# Fitting an antibody to a Halobacteriovorax rhodanese domain

How can antibody loops complement a surface where aromatic rings, exposed backbone and charged side chains lie close together? That was the problem posed by this rhodanese domain-containing protein from Halobacteriovorax. All structures and outcomes here were computed, so each effect on binding is a computational prediction, not an experimental measurement.

Target: MKTILIMISLVLLQSCFAPSKAQNKLQIVKSMGESTAKQFPTVKHLSIEDFEKLEASKYVLVDVRSAPERRVSMLPNAISKSEFEENPSKYQNKTIVTYCTIGYRSSKYAIKLQDKGLKVFSLKESILGWAVREKPLYIEGKETRKVHIYSDAWNFLPEGYTGVYK

Starting antibody Fv: VH: EVQLQQSGADLVKPGASVKLSCTASGFTLKFHSIHWVKQRPEQGLEWIGRIIPFIGDTKYDPKFQGKATITTDTSSNTAYLQLSSLTSEDTAVYYCASGEYVDGISLDYWGQGTSVTVSS VL: DIQMTQSPASLSASVGETVTITCRASGNGIYFVAWYQQKQGKSPQLLVYSNDYLADGVPSRFSGSGSGTQYSLKINSLQPEDFGSYYCQHHENGLYTFGGGTKLEIK

Predicted starting complex, target first:
């Protein structure tokens, strides 16, 4: 009787804290970002939470994705990899923060920049992590809730966000 | 260094099945897309399918539905291709390839290929 | 399903020439074309991804371009080691398709 009651109470407590579908998507994206970051142990990885603590004047945010991906949406105030590379000396006194979809391409680029002696972080979880936290995205100065995700298998976006996979 | 090491050549009879393996080193297979590609003698590349083990998603070209089965064993960092009901049309080199974590961009790393010969 | 029509099927050129290989998609909705080189008896190797991004270690004489339904691989100043077959590849919603290939031979 006491043992059964204890087991029932523990199950009820766990059920009260069961994650919603939105919390599951967040945990999946966090796991993907962490696992990607572990593949690049020499790269400095910056969480979205710590990125949001940076002063805007002190960093440059570099989107390393291709033009079709960028034309769907970008993080606020991000520049393209091409734009960064046209005049890298413009940013030599800034912390460089690279991002892509989940952190793979941005980590590879971060290694190249570290090899040139630059101060760089790869944004952990990247645009998927940003979007799953319901943060604003932009295209040509206008806010959007569209994100390039490649296929339906990658639709970890919250309600109100639209995955683009073409 | 990233490598995909494939199993050795197979000679098999019509109607049999074969299971090919592809072992990753230098990265964790669970967090990548793993693809299989067929190339018949003097022919082009044919995509068979891919698996993304972390999200449990597997997709096949319609031509290989029912012919090919892609699986993984994440504890051994190995992907498998099983081909069933073999015919002479299945005589080919089979490559495994690894793509970025997220679908759709490129096949960055390739195994050395496994030759399968189906002889009557 | 979108098919890739790659042309030409074969191409002969001399060292030092510039060559262009094209892929045309049968319909709308492709955005990401990759290019691979396969030398005789070897595995394919990635040259270009996401239309115009050069893979690590690939010489700058290779370049990719294109948009919409037409994509190209350009090889400037052809070298003897550039012989082999070339394949374009696209992706749509988790399904991948290779072009038919181009066999590049030296004169």

HC and LC mark the antibody's heavy and light chains, each numbered sequentially; all other residues belong to the target.

## 1. HC CDR3

The first mutant, HC D108L, was strongly disfavored by the calculation. HC Asp108 had only grazed Lys108, yet with leucine the model could not place the antibody reliably. So faint a contact did not explain the loss.

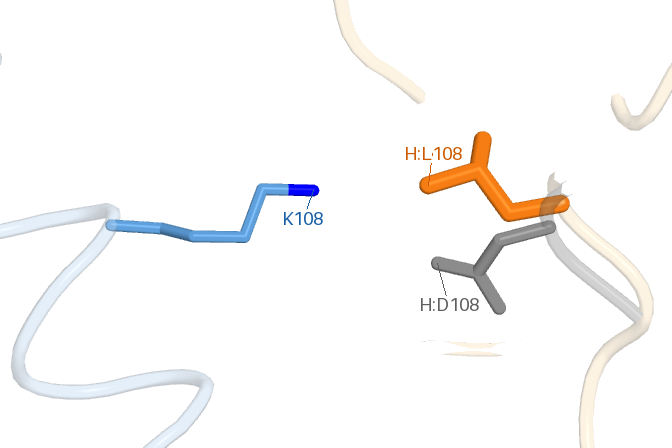
HC D108L overlaid on the earlier pose near Lys108, with the old side chain gray, the new orange and target residues blue. The close-ups each come from a single predicted structure, whose polar contacts are dashed; the text goes by what most predictions agree on, which may be fewer bonds.

## 2. CDR2 and CDR3 of both chains

HC D57S and Y109W with LC S50D and N93D were predicted to diminish binding sharply. HC Asp57 had touched Ala153, while HC Tyr109 and LC Ser50 were peripheral. LC Asn93 had hydrogen-bonded to the backbone of Asp152, so aspartate might have brought like charges together, though no mutation was isolated.

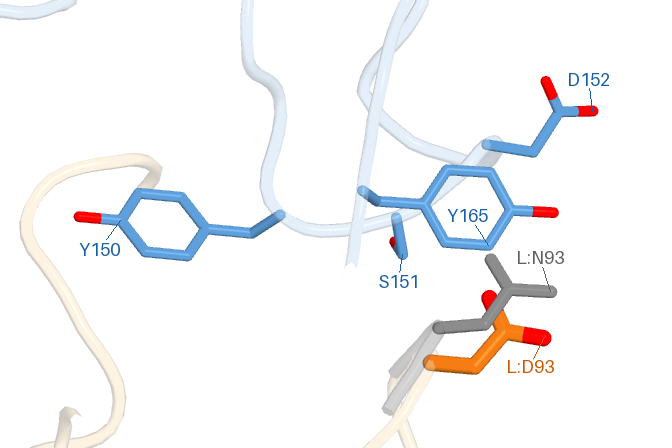
LC N93D beside Tyr150, Ser151, Asp152 and Tyr165.

## 3. Both CDR2 loops

With HC F54W and I55V plus LC Y53I and D56E, the modelled interface deteriorated badly. The original HC pair had lain against Ser31, Met32, Ala153 and Phe156. LC Tyr53 had hydrogen-bonded to the Arg65 backbone, which an isoleucine side chain cannot do. Even conservative swaps might have spoiled the fit.

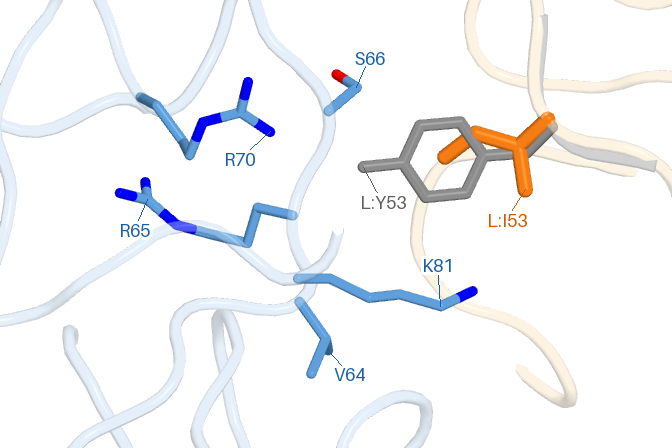
LC Y53I overlaid on the earlier pose near Val64, Arg65 and Lys81.

## 4. LC CDR2

LC D56R made the antibody far less likely to bind, by the model. LC Asp56 had formed salt bridges with Lys108 and Lys112, so arginine presumably replaced attraction with repulsion. The starting design remained the incumbent.

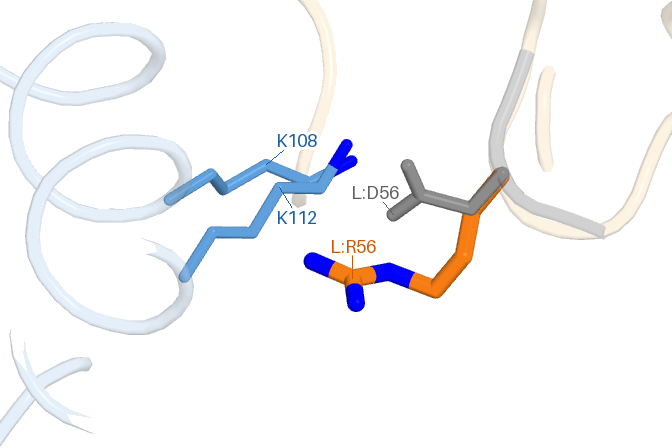
LC D56R overlaid on the earlier pose near Lys108 and Lys112.

## 5. Both CDR3 loops

The calculation strongly disfavored HC Y101L, V102G and I105G with LC N93D. The original HC residues had covered a largely hydrophobic patch including Ile102, Tyr150 and Trp154. The glycines plausibly stripped away that cover and loosened the loop, although the other mutations could have contributed.

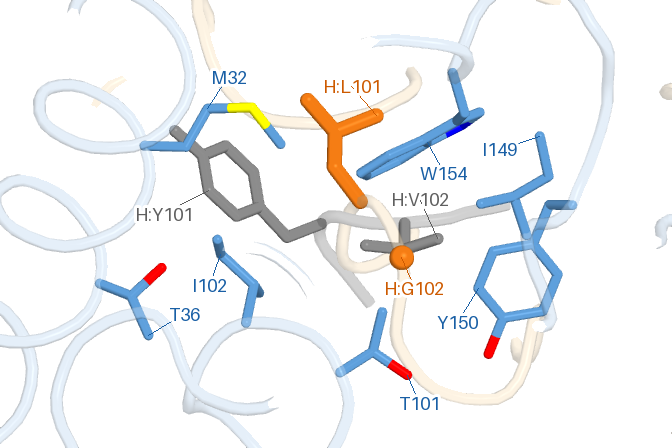
HC Y101L and V102G near Met32, Ile102, Tyr150 and Trp154.

## 6. HC CDR3 and LC CDR2

HC E100P, Y101K and Y109A with LC Y53K were also predicted to diminish binding greatly. HC Glu100 had rested against Tyr104, and HC Tyr101 against Met32, Ile102 and Trp154. Proline might have distorted the loop, or lysine brought charge into a nonpolar niche; no dependable complex emerged to distinguish these possibilities.

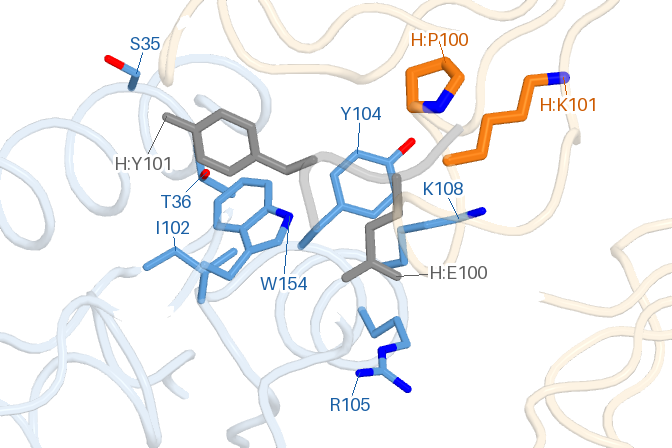
HC Y101K and E100P overlaid on the earlier pose near Ile102, Tyr104 and Trp154.

## 7. The HC loops and LC CDR3

HC H32K, I55L and Y101L with LC E92Y were predicted to boost binding, and this mutant became the incumbent. HC Lys32 preserved the hydrogen bond to Gln39. HC Leu55 and Leu101 kept contact with Phe156 and Trp154, respectively, while shedding other neighbors. LC Tyr92 lay against Lys166, replacing a salt bridge.

The fit shifted elsewhere too. HC Phe31 gained Ser31 and Met32, while HC Asp103, formerly hydrogen-bonded to Ser151, now nestled into the target loop from Cys100 to Arg105. That rearrangement might have explained the gain, but no single mutation could be credited.

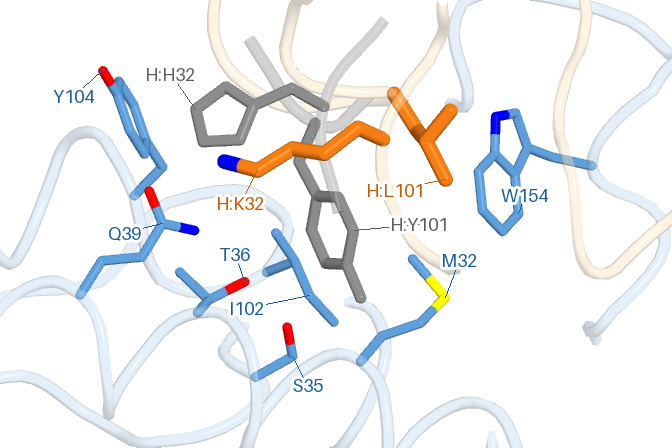
HC Y101L and H32K near Met32, Gln39, Ile102 and Trp154.

## 8. Loops across both chains

Against this new incumbent, HC F31T and D103L with LC Y53W and G94L were heavily disfavored by the calculation. HC Asp103 had hydrogen-bonded to the backbone of Ile102, Gly103 and Tyr104 and paired with Arg105, interactions beyond leucine's side chain. Threonine also removed the HC Phe31 ring. LC Tyr53 had contacted Val64, and LC Gly94 almost nothing. The cause remained unresolved.

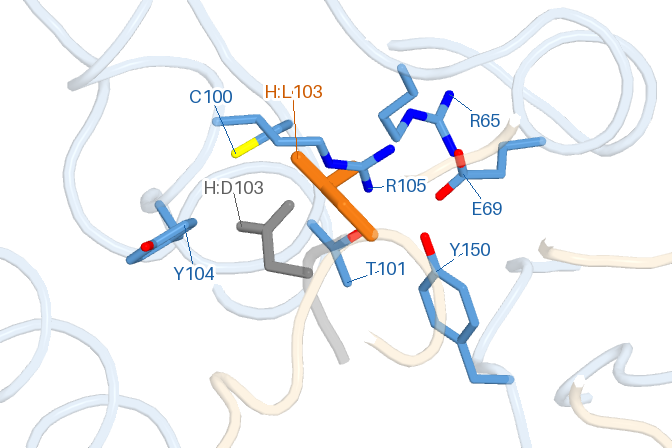
HC D103L overlaid on the earlier pose near Cys100, Thr101, Tyr104 and Arg105.

## 9. Both CDR1 loops and HC CDR2

The modelled interface deteriorated severely with HC K32R and F54R plus LC I30S and F32W. HC Phe54 had sat among Ile28, Trp154 and Phe156, probably poor surroundings for arginine. The other mutations altered the partners of Gln39, Pro68 and Tyr150, so several explanations remained open.

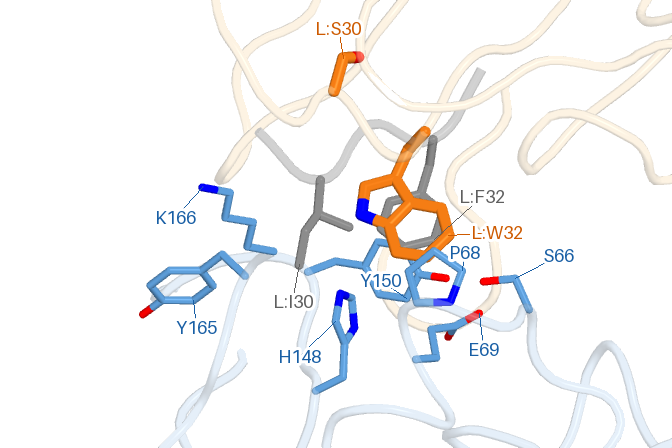
LC F32W and I30S near Pro68, Glu69, His148, Tyr150 and Lys166.

## 10. HC CDR3

HC V102L left predicted binding essentially unchanged. Leucine kept valine's contacts with Thr101, Ile102, Tyr150 and Trp154, reached Met32 and added a backbone hydrogen bond to Tyr150. Losses elsewhere, including HC Phe31 against Met32, perhaps offset those gains. The incumbent kept valine.

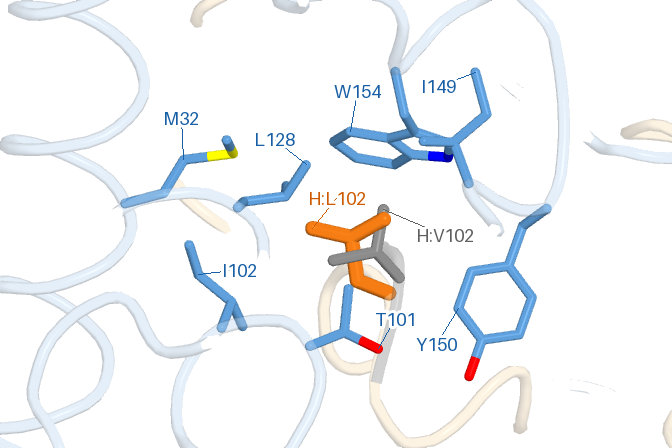
HC V102L among Met32, Thr101, Ile102, Tyr150 and Trp154.

## 11. HC CDR3, LC CDR1 and framework

HC G104D with LC I30L, F32D and Y49H was about as likely to bind as the incumbent, by the model. HC Asp104 gained contact with Tyr104. LC Leu30 kept Pro68 but lost Lys166, LC Asp32 merely brushed Tyr150, and framework LC His49 let go of Arg105. Those lost contacts were apparently dispensable or compensated. None of these mutations was retained.

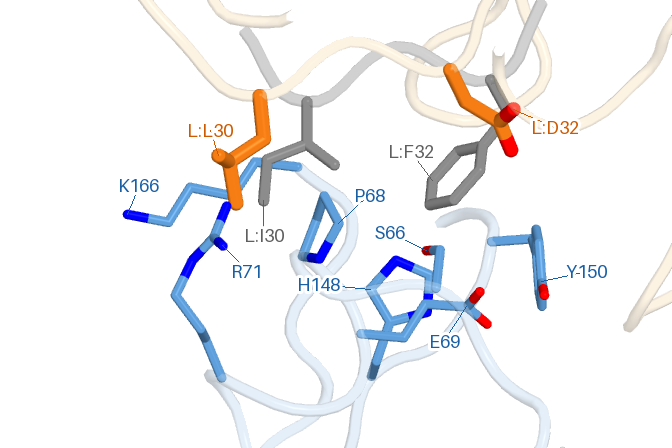
LC F32D and I30L near Pro68, His148, Tyr150 and Lys166.

## 12. HC CDR3

HC D103Y alone was predicted to diminish binding drastically. Aspartate's compact carboxylate had suited the target loop's backbone amides and neighboring Arg105. A bulky, neutral ring presumably could not reproduce that network, any more than leucine could.

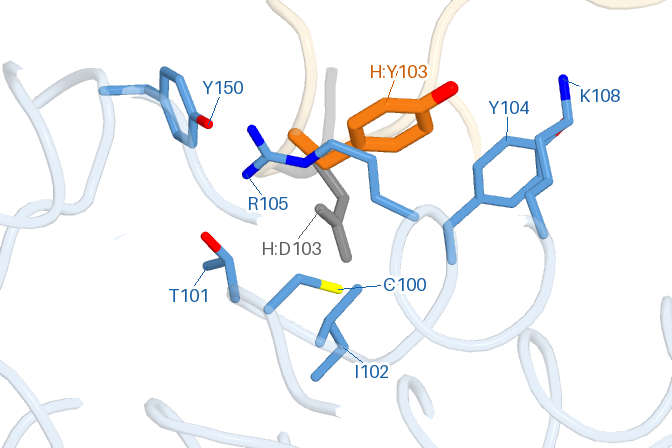
HC D103Y near Cys100, Thr101, Ile102, Tyr104 and Arg105.

## 13. HC CDR2, CDR3 and LC framework

HC R50F, E100Y and D103I with LC Y49Q were far less likely to bind, by the model. HC Arg50 had scarcely reached Ala153, while HC Glu100 had touched Tyr104, and LC Tyr49 had met Arg105. Removing the HC Asp103 carboxylate was again the likeliest cause, though not isolated here.

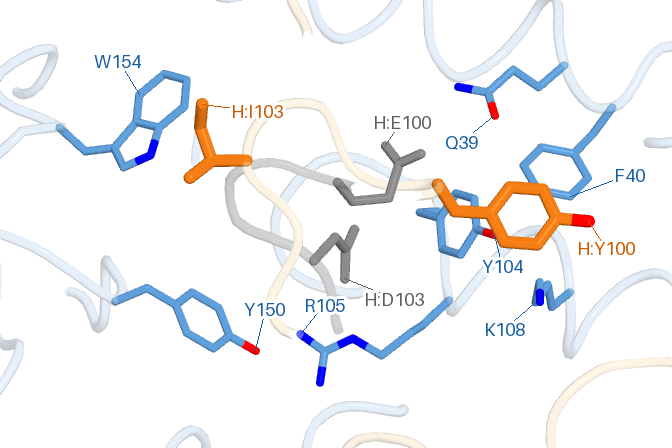
HC D103I and E100Y overlaid on the earlier pose near Tyr104, Arg105 and Tyr150.

## 14. LC CDR2

With LC Y53W alone, the modelled interface improved greatly, and the mutation was kept. Tryptophan surrendered tyrosine's hydrogen bond to the Val64 backbone but still touched Val64 and reached Arg105 and Tyr109. Its broader ring probably buried more surface, outweighing that bond and the lost contact between LC Tyr49 and Arg105. Mutant 8 had included this same mutation, suggesting that its companions had masked the benefit.

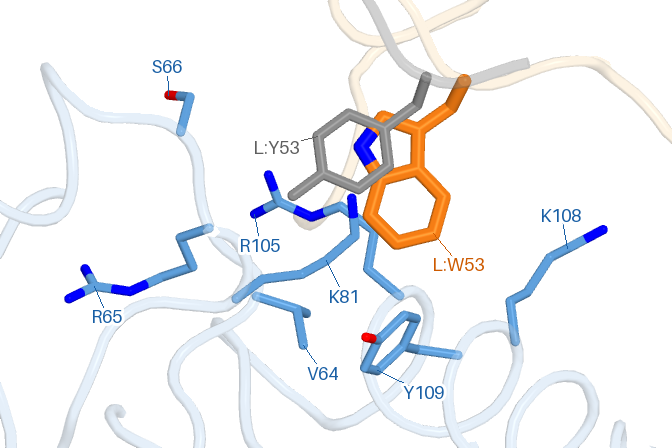
LC Y53W among Val64, Arg65, Arg105 and Tyr109.

## What the predictions favored

Mutant 14 was the best overall, far more likely to bind than the start, by the model, and with a confidently predicted interface. It carried HC H32K, I55L and Y101L with LC Y53W and E92Y.

Final design: VH: EVQLQQSGADLVKPGASVKLSCTASGFTLKFKSIHWVKQRPEQGLEWIGRIIPFLGDTKYDPKFQGKATITTDTSSNTAYLQLSSLTSEDTAVYYCASGELVDGISLDYWGQGTSVTVSS VL: DIQMTQSPASLSASVGETVTITCRASGNGIYFVAWYQQKQGKSPQLLVYSNDWLADGVPSRFSGSGSGTQYSLKINSLQPEDFGSYYCQHHYNGLYTFGGGTKLEIK

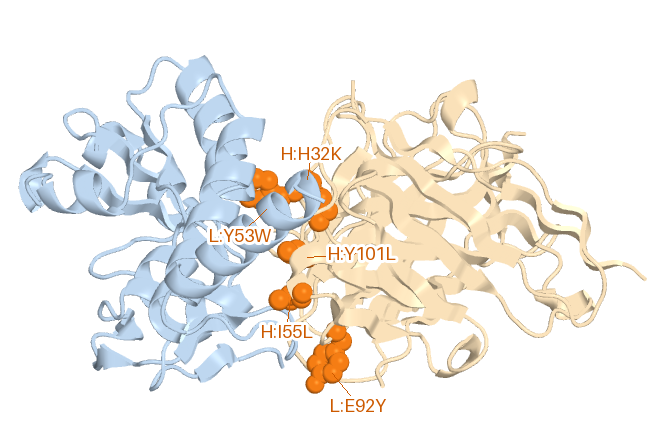
The final complex, with the target pale blue, the antibody pale orange and side chains differing from the start as orange spheres.

The clearest predicted preferences were aspartate at HC 103 for the backbone of the Cys100 to Arg105 loop, aspartate at LC 56 facing Lys108, and tryptophan at LC 53 spanning Val64, Arg105 and Tyr109.

Around them, with less direct evidence, the predictions favored hydrophobic side chains: HC Phe31 against Met32, HC Phe54 and Leu55 against Phe156, HC Leu101 against Trp154, and valine or leucine at HC 102 alongside HC Ile105 against Tyr150. Neutral LC Asn93 suited the Asp152 backbone.

The calculations argued against bulky neutral residues at HC 103, positive charge at LC 56 and leucine at HC 108, and more tentatively against glycine or charge in the hydrophobic HC contacts.